# Side-chain variants of a nanobody against a GIY-YIG nuclease family protein

The surface this nanobody covers is made of one face of a helix, the strands and loops beside it, and the C-terminal end of the chain. It belongs to a GIY-YIG nuclease family protein from Fusobacteriota, and it mixes hydrophobic side chains with charged ones. All structures and binding outcomes described here are computed, with nothing measured at the bench.

Target sequence: MYFVYMLGCGDGSVYTGITNDVEKRMEAHRRGEGAKYTRGRGPFELFSLWETKTKSQACRVEYFIKKHTKKKKVLFYTDREYLARLIYEEKGIEIKKLS

Starting nanobody: QGQLVESGGGLVQPGGSLRLSCADAGDTSNTVLTAWYRQAPGKERELVARIFVNGIINYADFVKGRFTISRDNAKSTLYLQMNSLKPEDTAMYYCARLSRILPIPNGLYWGQGTRVTVSA

Numbering runs sequentially along each chain and follows no antibody scheme. The target helix presents Glu23, Met26, Glu27 and Arg30. The binder's CDR3 lies against this helix and runs along target Phe44 to Leu46, while CDR2 covers target Phe3, Leu49 and the stretch from Lys96 to Ser99. Both chains happen to have a Leu98.

Each round makes a mutation in the working design, meaning the best design so far, which at first is the starting nanobody.

## 1. G107L

Binding-wise, the G107L variant is predicted to be impaired. Gly107, in the binder's CDR3, only grazes target Arg30, and with leucine there the nanobody cannot be placed reliably on the target. There is little direct contact to lose, so the likelier cause is that the loop needs glycine's backbone freedom or has no room for a large side chain. The working design keeps Gly107.

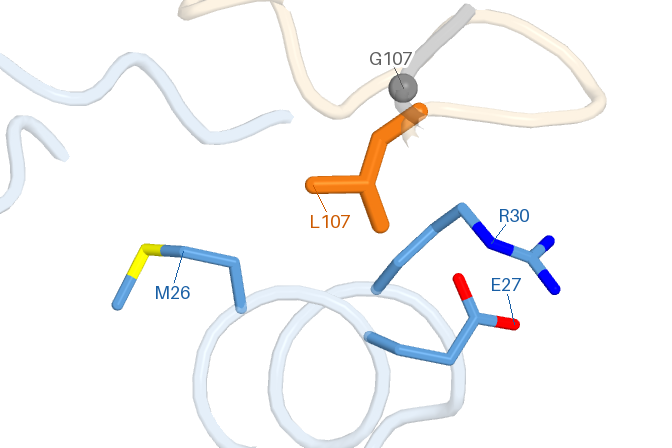
G107L beside target Met26, Glu27 and Arg30, with the old side chain in gray, the new one in orange and the target's residues in blue. The close-ups each come from a single predicted structure, whose polar contacts are dashed; only those that persist from model to model count as bonds in the text.

## 2. L98Y

The computed effect of L98Y on binding is unfavorable. The binder's Leu98, in CDR3, rests against target Met26, an ordinary pairing of two nonpolar side chains. The tyrosine variant gives no trustworthy complex, so its contacts are unknown. A rigid ring tipped with a hydroxyl may simply be too long and too polar for this spot against the helix. Leucine stays.

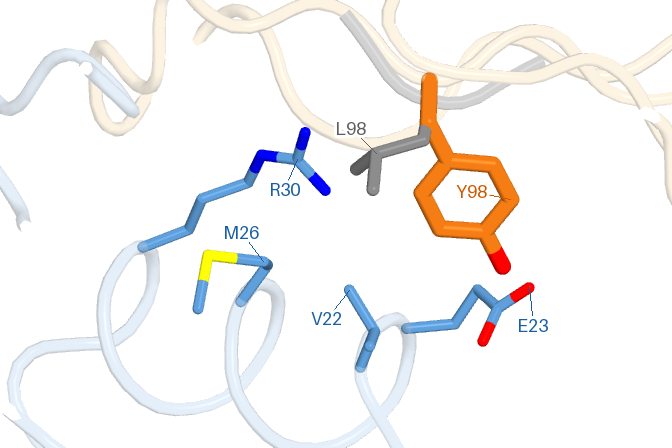
L98Y with target Val22, Glu23, Met26 and Arg30.

## 3. R50K

For the R50K variant, binding to the target is expected to deteriorate sharply. Binder Arg50, in CDR2, lies against target Glu23 and forms a salt bridge with it, whereas the lysine variant has no well-defined binding mode. Since lysine keeps the positive charge, charge alone appears insufficient. Arginine's longer reach and flat guanidinium group probably matter in meeting the carboxylate, and Arg50 is retained.

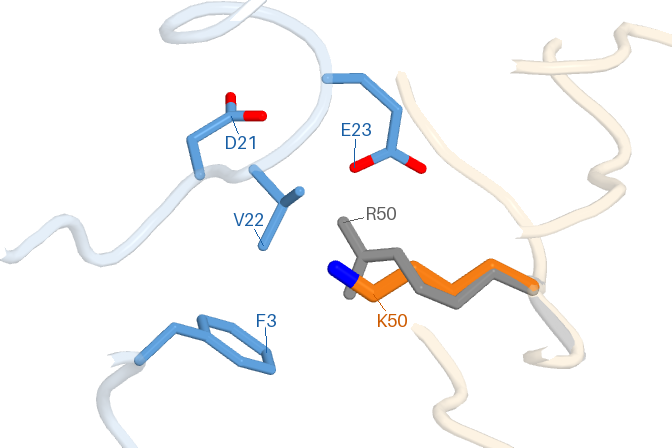
R50K, laid onto the working design's pose, with target Phe3, Asp21, Val22 and Glu23.

## 4. V32Y

Predicted affinity for the target after V32Y is greatly reduced. Val32, in the binder's CDR1, makes a compact hydrophobic contact with target Leu46. With tyrosine, the arrangement of the two proteins becomes uncertain. Binder Arg100 also lies against that leucine and hydrogen bonds to its backbone, so a large ring could be crowding an occupied corner. The mutation is dropped.

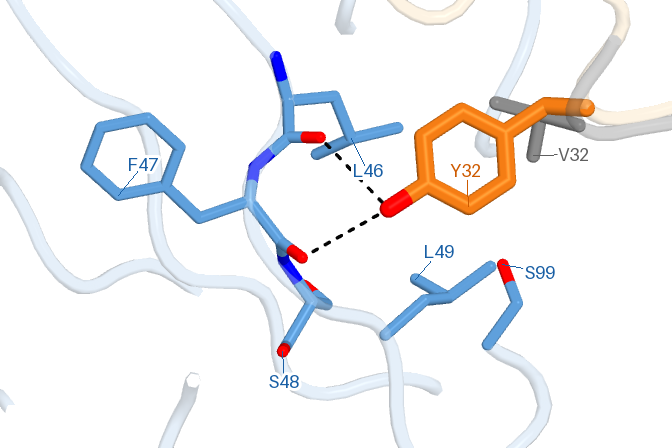
V32Y near target Leu46, Phe47, Ser48, Leu49 and Ser99.

## 5. L102V

In terms of modelled binding, the L102V variant is severely impaired. Binder Leu102, in CDR3, settles its side chain against target Met26 and Phe44, while its backbone hydrogen bonds to the backbone of Phe44. No dependable pose emerges for the variant.

Valine could in principle make the same backbone bond, but it is shorter and branches next to the main chain. It plausibly falls short of the hydrophobic surface between the helix and the neighboring loop. Leu102 remains.

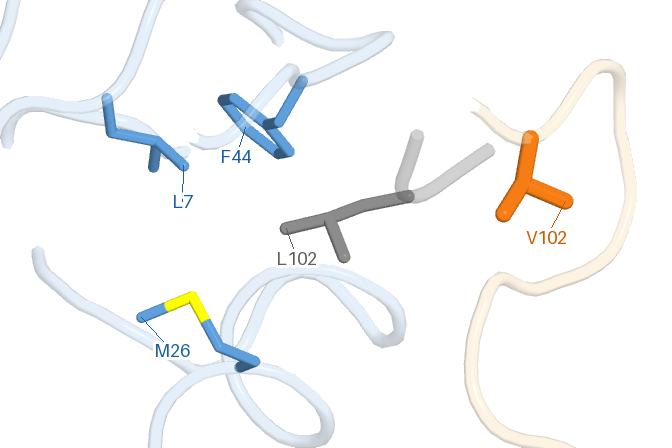
L102V, superimposed on the working design's pose, with target Leu7, Met26 and Phe44.

## 6. I56L

I56L has essentially no effect on predicted binding. Ile56, in the binder's CDR2, touches target Lys96 and Leu98, and leucine keeps only the contact with target Leu98. Elsewhere, the backbone of binder Pro105 gains a hydrogen bond to target Arg30. Either these changes offset each other or neither counts for much. With no advantage to the swap, the working design is unchanged.

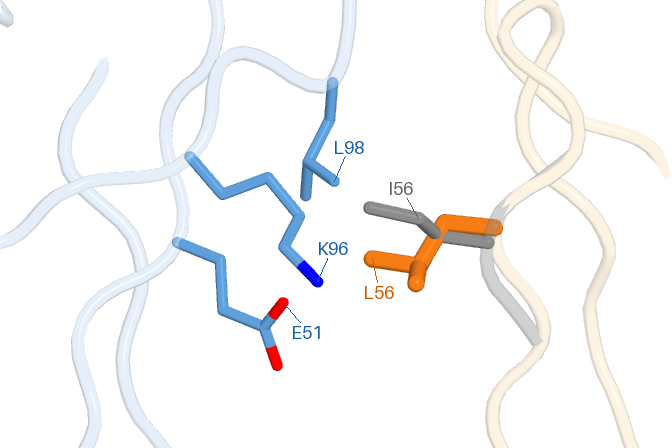
I56L with target Glu51, Lys96 and Leu98.

## 7. L98V

With L98V, binding to the target is predicted to fall steeply. The mutation shortens the CDR3 side chain that meets target Met26, and the nanobody no longer takes up a convincing position. Valine preserves the hydrophobic character yet costs more than tyrosine does in round 2. Together the two results suggest that leucine's particular length and shape are what fit here, and the binder keeps its Leu98.

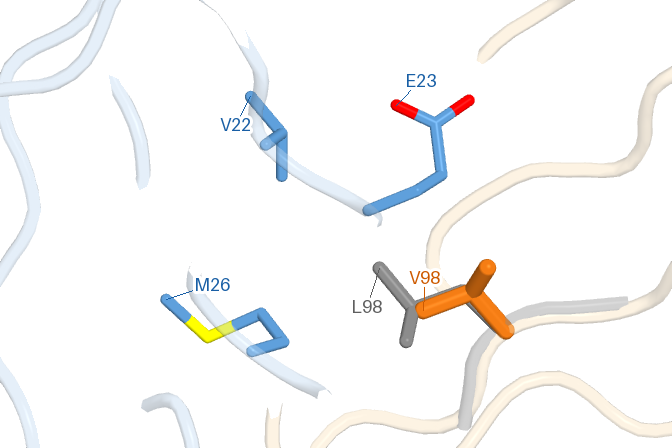
L98V, overlaid on the working design's pose, with target Val22, Glu23 and Met26.

## 8. F52I

Computed affinity after F52I is much lower. Binder Phe52, in CDR2, lays its ring on a hydrophobic patch formed by target Phe3, Leu49 and Leu98. The isoleucine complex is too uncertain for contacts to be read from it. Isoleucine is also strongly nonpolar, so the loss probably reflects shape, with a short branched group standing in poorly for a broad flat one. Phe52 stays.

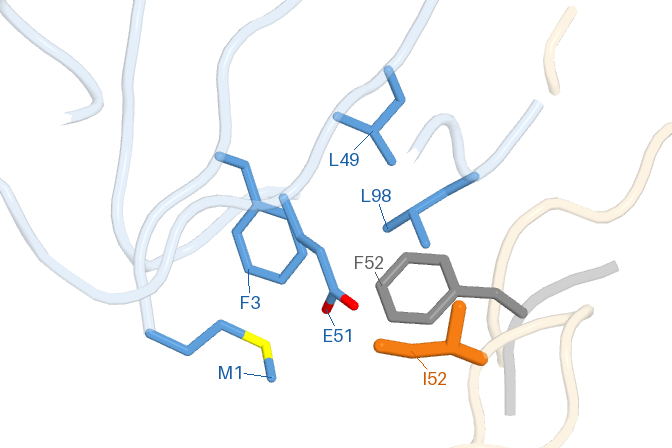
F52I among target Met1, Phe3, Leu49, Glu51 and Leu98.

## 9. L33D

As far as predicted binding goes, the L33D variant is badly impaired. Leu33, in the binder's CDR1, leans on target Glu23, the same residue that binder Tyr37 and Arg50 engage. The aspartate variant finds no reliable placement. A likely explanation is that it trades a nonpolar contact for a negative charge next to the glutamate, where it might also compete for Arg50. It is not carried forward.

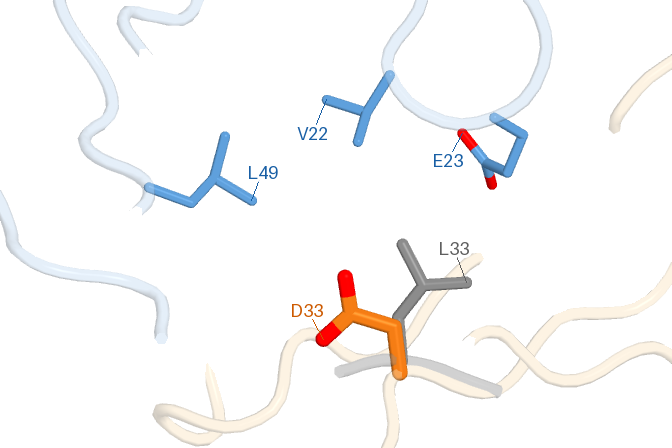
L33D, laid onto the working design's pose, with target Val22, Glu23 and Leu49.

## 10. F52M

The modelled effect of F52M on binding is unfavorable. The CDR2 ring that covers target Phe3, Leu49 and Leu98 becomes a flexible chain, and where that chain would sit cannot be said with confidence. The penalty is smaller than for isoleucine, perhaps because the longer, unbranched methionine can imitate more of phenylalanine's reach. The working design keeps the ring.

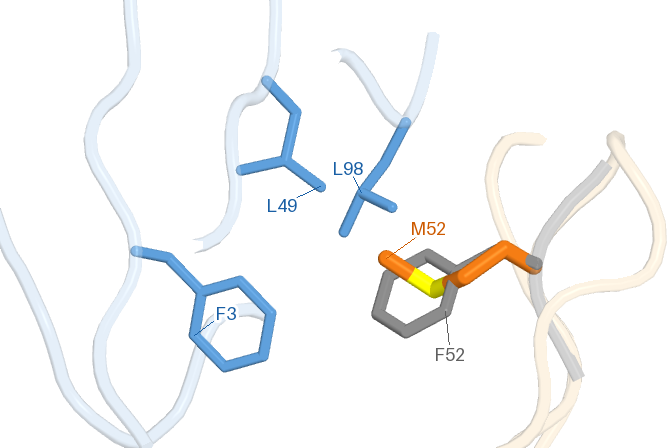
F52M with target Phe3, Leu49 and Leu98.

## 11. F52V

For the F52V variant, binding is expected to weaken greatly. Valine offers much less surface than phenylalanine to the same hydrophobic patch on the target, and again no credible complex results. It shares isoleucine's branching at the beta carbon, and also its large penalty, which strengthens the inference that hydrophobicity alone does not satisfy this position. Phe52 is retained.

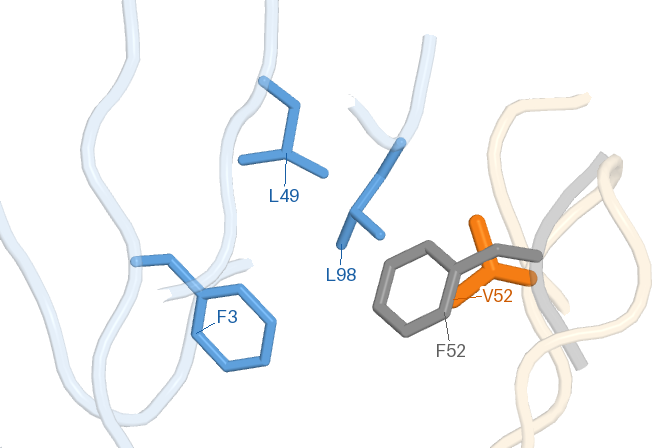
F52V beside target Phe3, Leu49 and Leu98.

## 12. I56S

Predicted affinity for the target after I56S is improved. The nonpolar contacts that binder Ile56 makes with target Lys96 and Leu98 give way to a hydrogen bond from serine to Lys96. This part of CDR2 faces a charged residue at the edge of the hydrophobic patch, and a small hydroxyl group seems to suit it better than either isoleucine or leucine. I56S enters the working design.

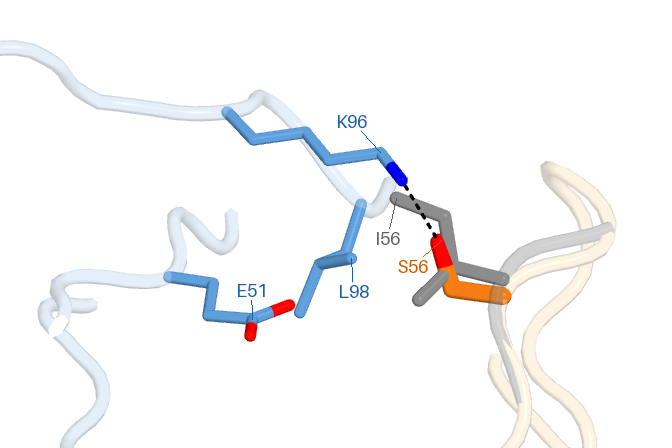
I56S with target Glu51, Lys96 and Leu98.

## 13. P103T

Binding-wise, the P103T variant is predicted to be greatly improved. Pro103, in the binder's CDR3, hardly reaches target Pro43, whereas threonine sits against it. The contacts also shift at the helix: binder Leu33 gains packing with target Val22, and binder Tyr37 with target Glu23. Binder Arg50 loses its packing against Glu23 but keeps the salt bridge.

Removing the proline ring frees the backbone next to binder Leu102, which may let the whole nanobody seat better. The contacts do not separate that effect from the local one. P103T is carried forward alongside I56S.

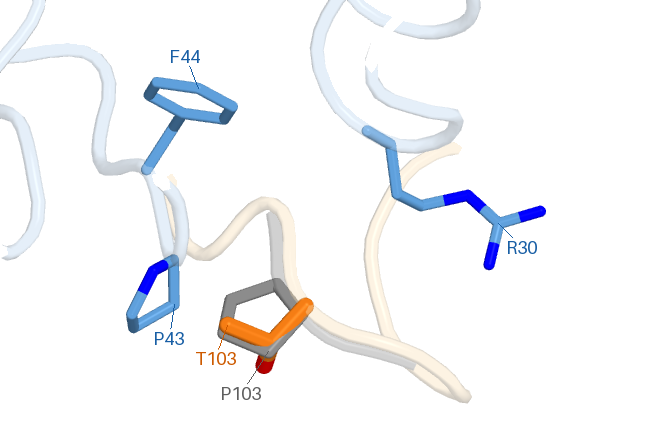
P103T near target Arg30, Pro43 and Phe44.

## 14. F52Y

The computed effect of F52Y on binding is about neutral. Tyrosine at this CDR2 position still lies on target Leu49 and Leu98, although it gives up phenylalanine's contact with target Phe3. Set against isoleucine, methionine and valine, this points to the aromatic ring as the important feature, with the Phe3 contact apparently dispensable. The added hydroxyl brings no evident benefit, so Phe52 stays.

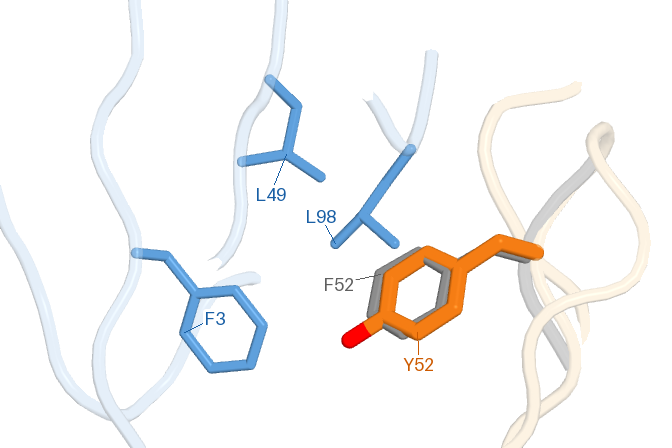
F52Y with target Phe3, Leu49 and Leu98.

## 15. N54G

For the N54G variant, binding is expected to persist roughly unchanged. Binder Asn54, in CDR2, hydrogen bonds to the backbone of target Lys97 and rests on target Leu98, while glycine merely brushes that leucine. The contacts do not explain why this loss comes at so little cost, though glycine's ease in tight turns might compensate. The working design keeps Asn54.

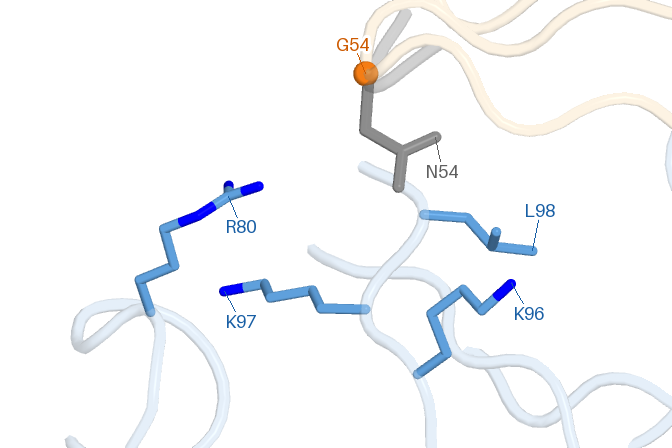
N54G with target Arg80, Lys96, Lys97 and Leu98.

## 16. N106G

Modelled affinity after N106G is higher. With either residue, this CDR3 position hydrogen bonds to target Arg30 through the binder's backbone, so the contacts offer no direct reason for the gain. One possibility is that glycine lets the loop hold that geometry with less strain. N106G joins I56S and P103T in the working design.

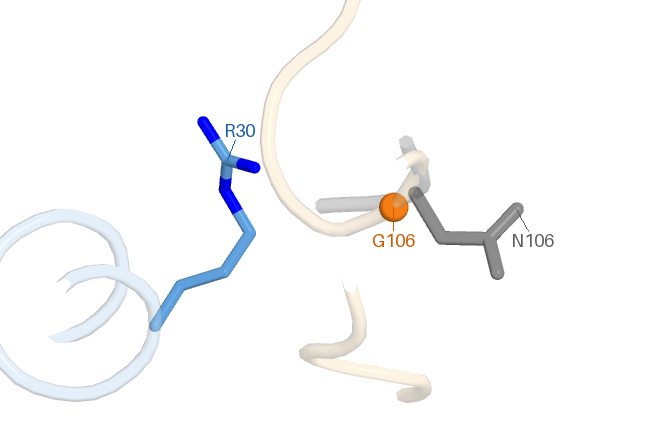
N106G beside target Arg30.

## 17. S56Y

In predicted binding, the S56Y variant is impaired. Binder Ser56 hydrogen bonds to target Lys96, whereas tyrosine bonds to target Glu51 and spreads across target Glu51, Lys96 and Leu98. Over in CDR3, however, binder Leu108 loses both its packing and its backbone hydrogen bond with target Glu27.

The bulky ring may gain its local contacts by shifting the nanobody at the expense of the helix side. That would fit serine's advantage over all the larger residues tried here, and Ser56 is kept.

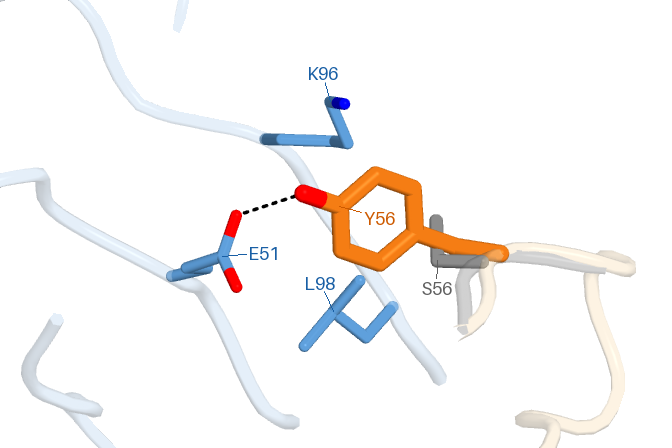
S56Y with target Glu51, Lys96 and Leu98.

## The best design and what the target favors

The best design of the series carries I56S, P103T and N106G. Its predicted binding is far better than that of the starting nanobody, and its interface is modelled with confidence.

Final nanobody: QGQLVESGGGLVQPGGSLRLSCADAGDTSNTVLTAWYRQAPGKERELVARIFVNGSINYADFVKGRFTISRDNAKSTLYLQMNSLKPEDTAMYYCARLSRILTIPGGLYWGQGTRVTVSA

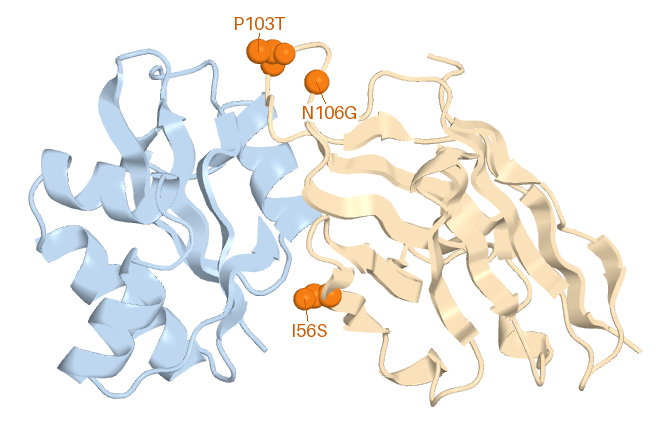
The whole final complex, with the target in pale blue, the binder in pale orange and the side chains that differ from the start as orange spheres.

At the helix, the predictions favor surrounding target Glu23 with an arginine at binder position 50 for the salt bridge and a leucine at 33 for packing. Framework Tyr37 adds a hydrogen bond, though no round tests it. Target Met26 is best served by leucines at binder positions 98 and 102, the latter also reaching target Phe44 and Arg30. Alongside, binder Arg100 and Leu102 pair backbone to backbone with target Leu46 and Phe44, and the compact binder Val32 rests on Leu46.

On the CDR2 side, the predictions favor an aromatic ring at binder position 52, either phenylalanine or tyrosine, over target Leu49 and Leu98. Position 56 does best with a small polar serine facing target Lys96, while 54 accepts asparagine or glycine. In CDR3 they favor threonine at 103 and glycines at 106 and 107. In the final model, binder Thr103 and Gly106 both hydrogen bond to target Arg30 through their backbones, and the threonine's packing with target Pro43 is no longer evident, which suggests that loop conformation matters most there.

The changes to avoid in the binder, on these predictions, are an acid at 33, bulky replacements at 32, 56, 98 or 107, and loss of the ring at 52. The same holds for seemingly conservative shortenings: lysine for Arg50 and valine for Leu98 or Leu102 keep the general chemistry but are among the costliest mutations for predicted binding.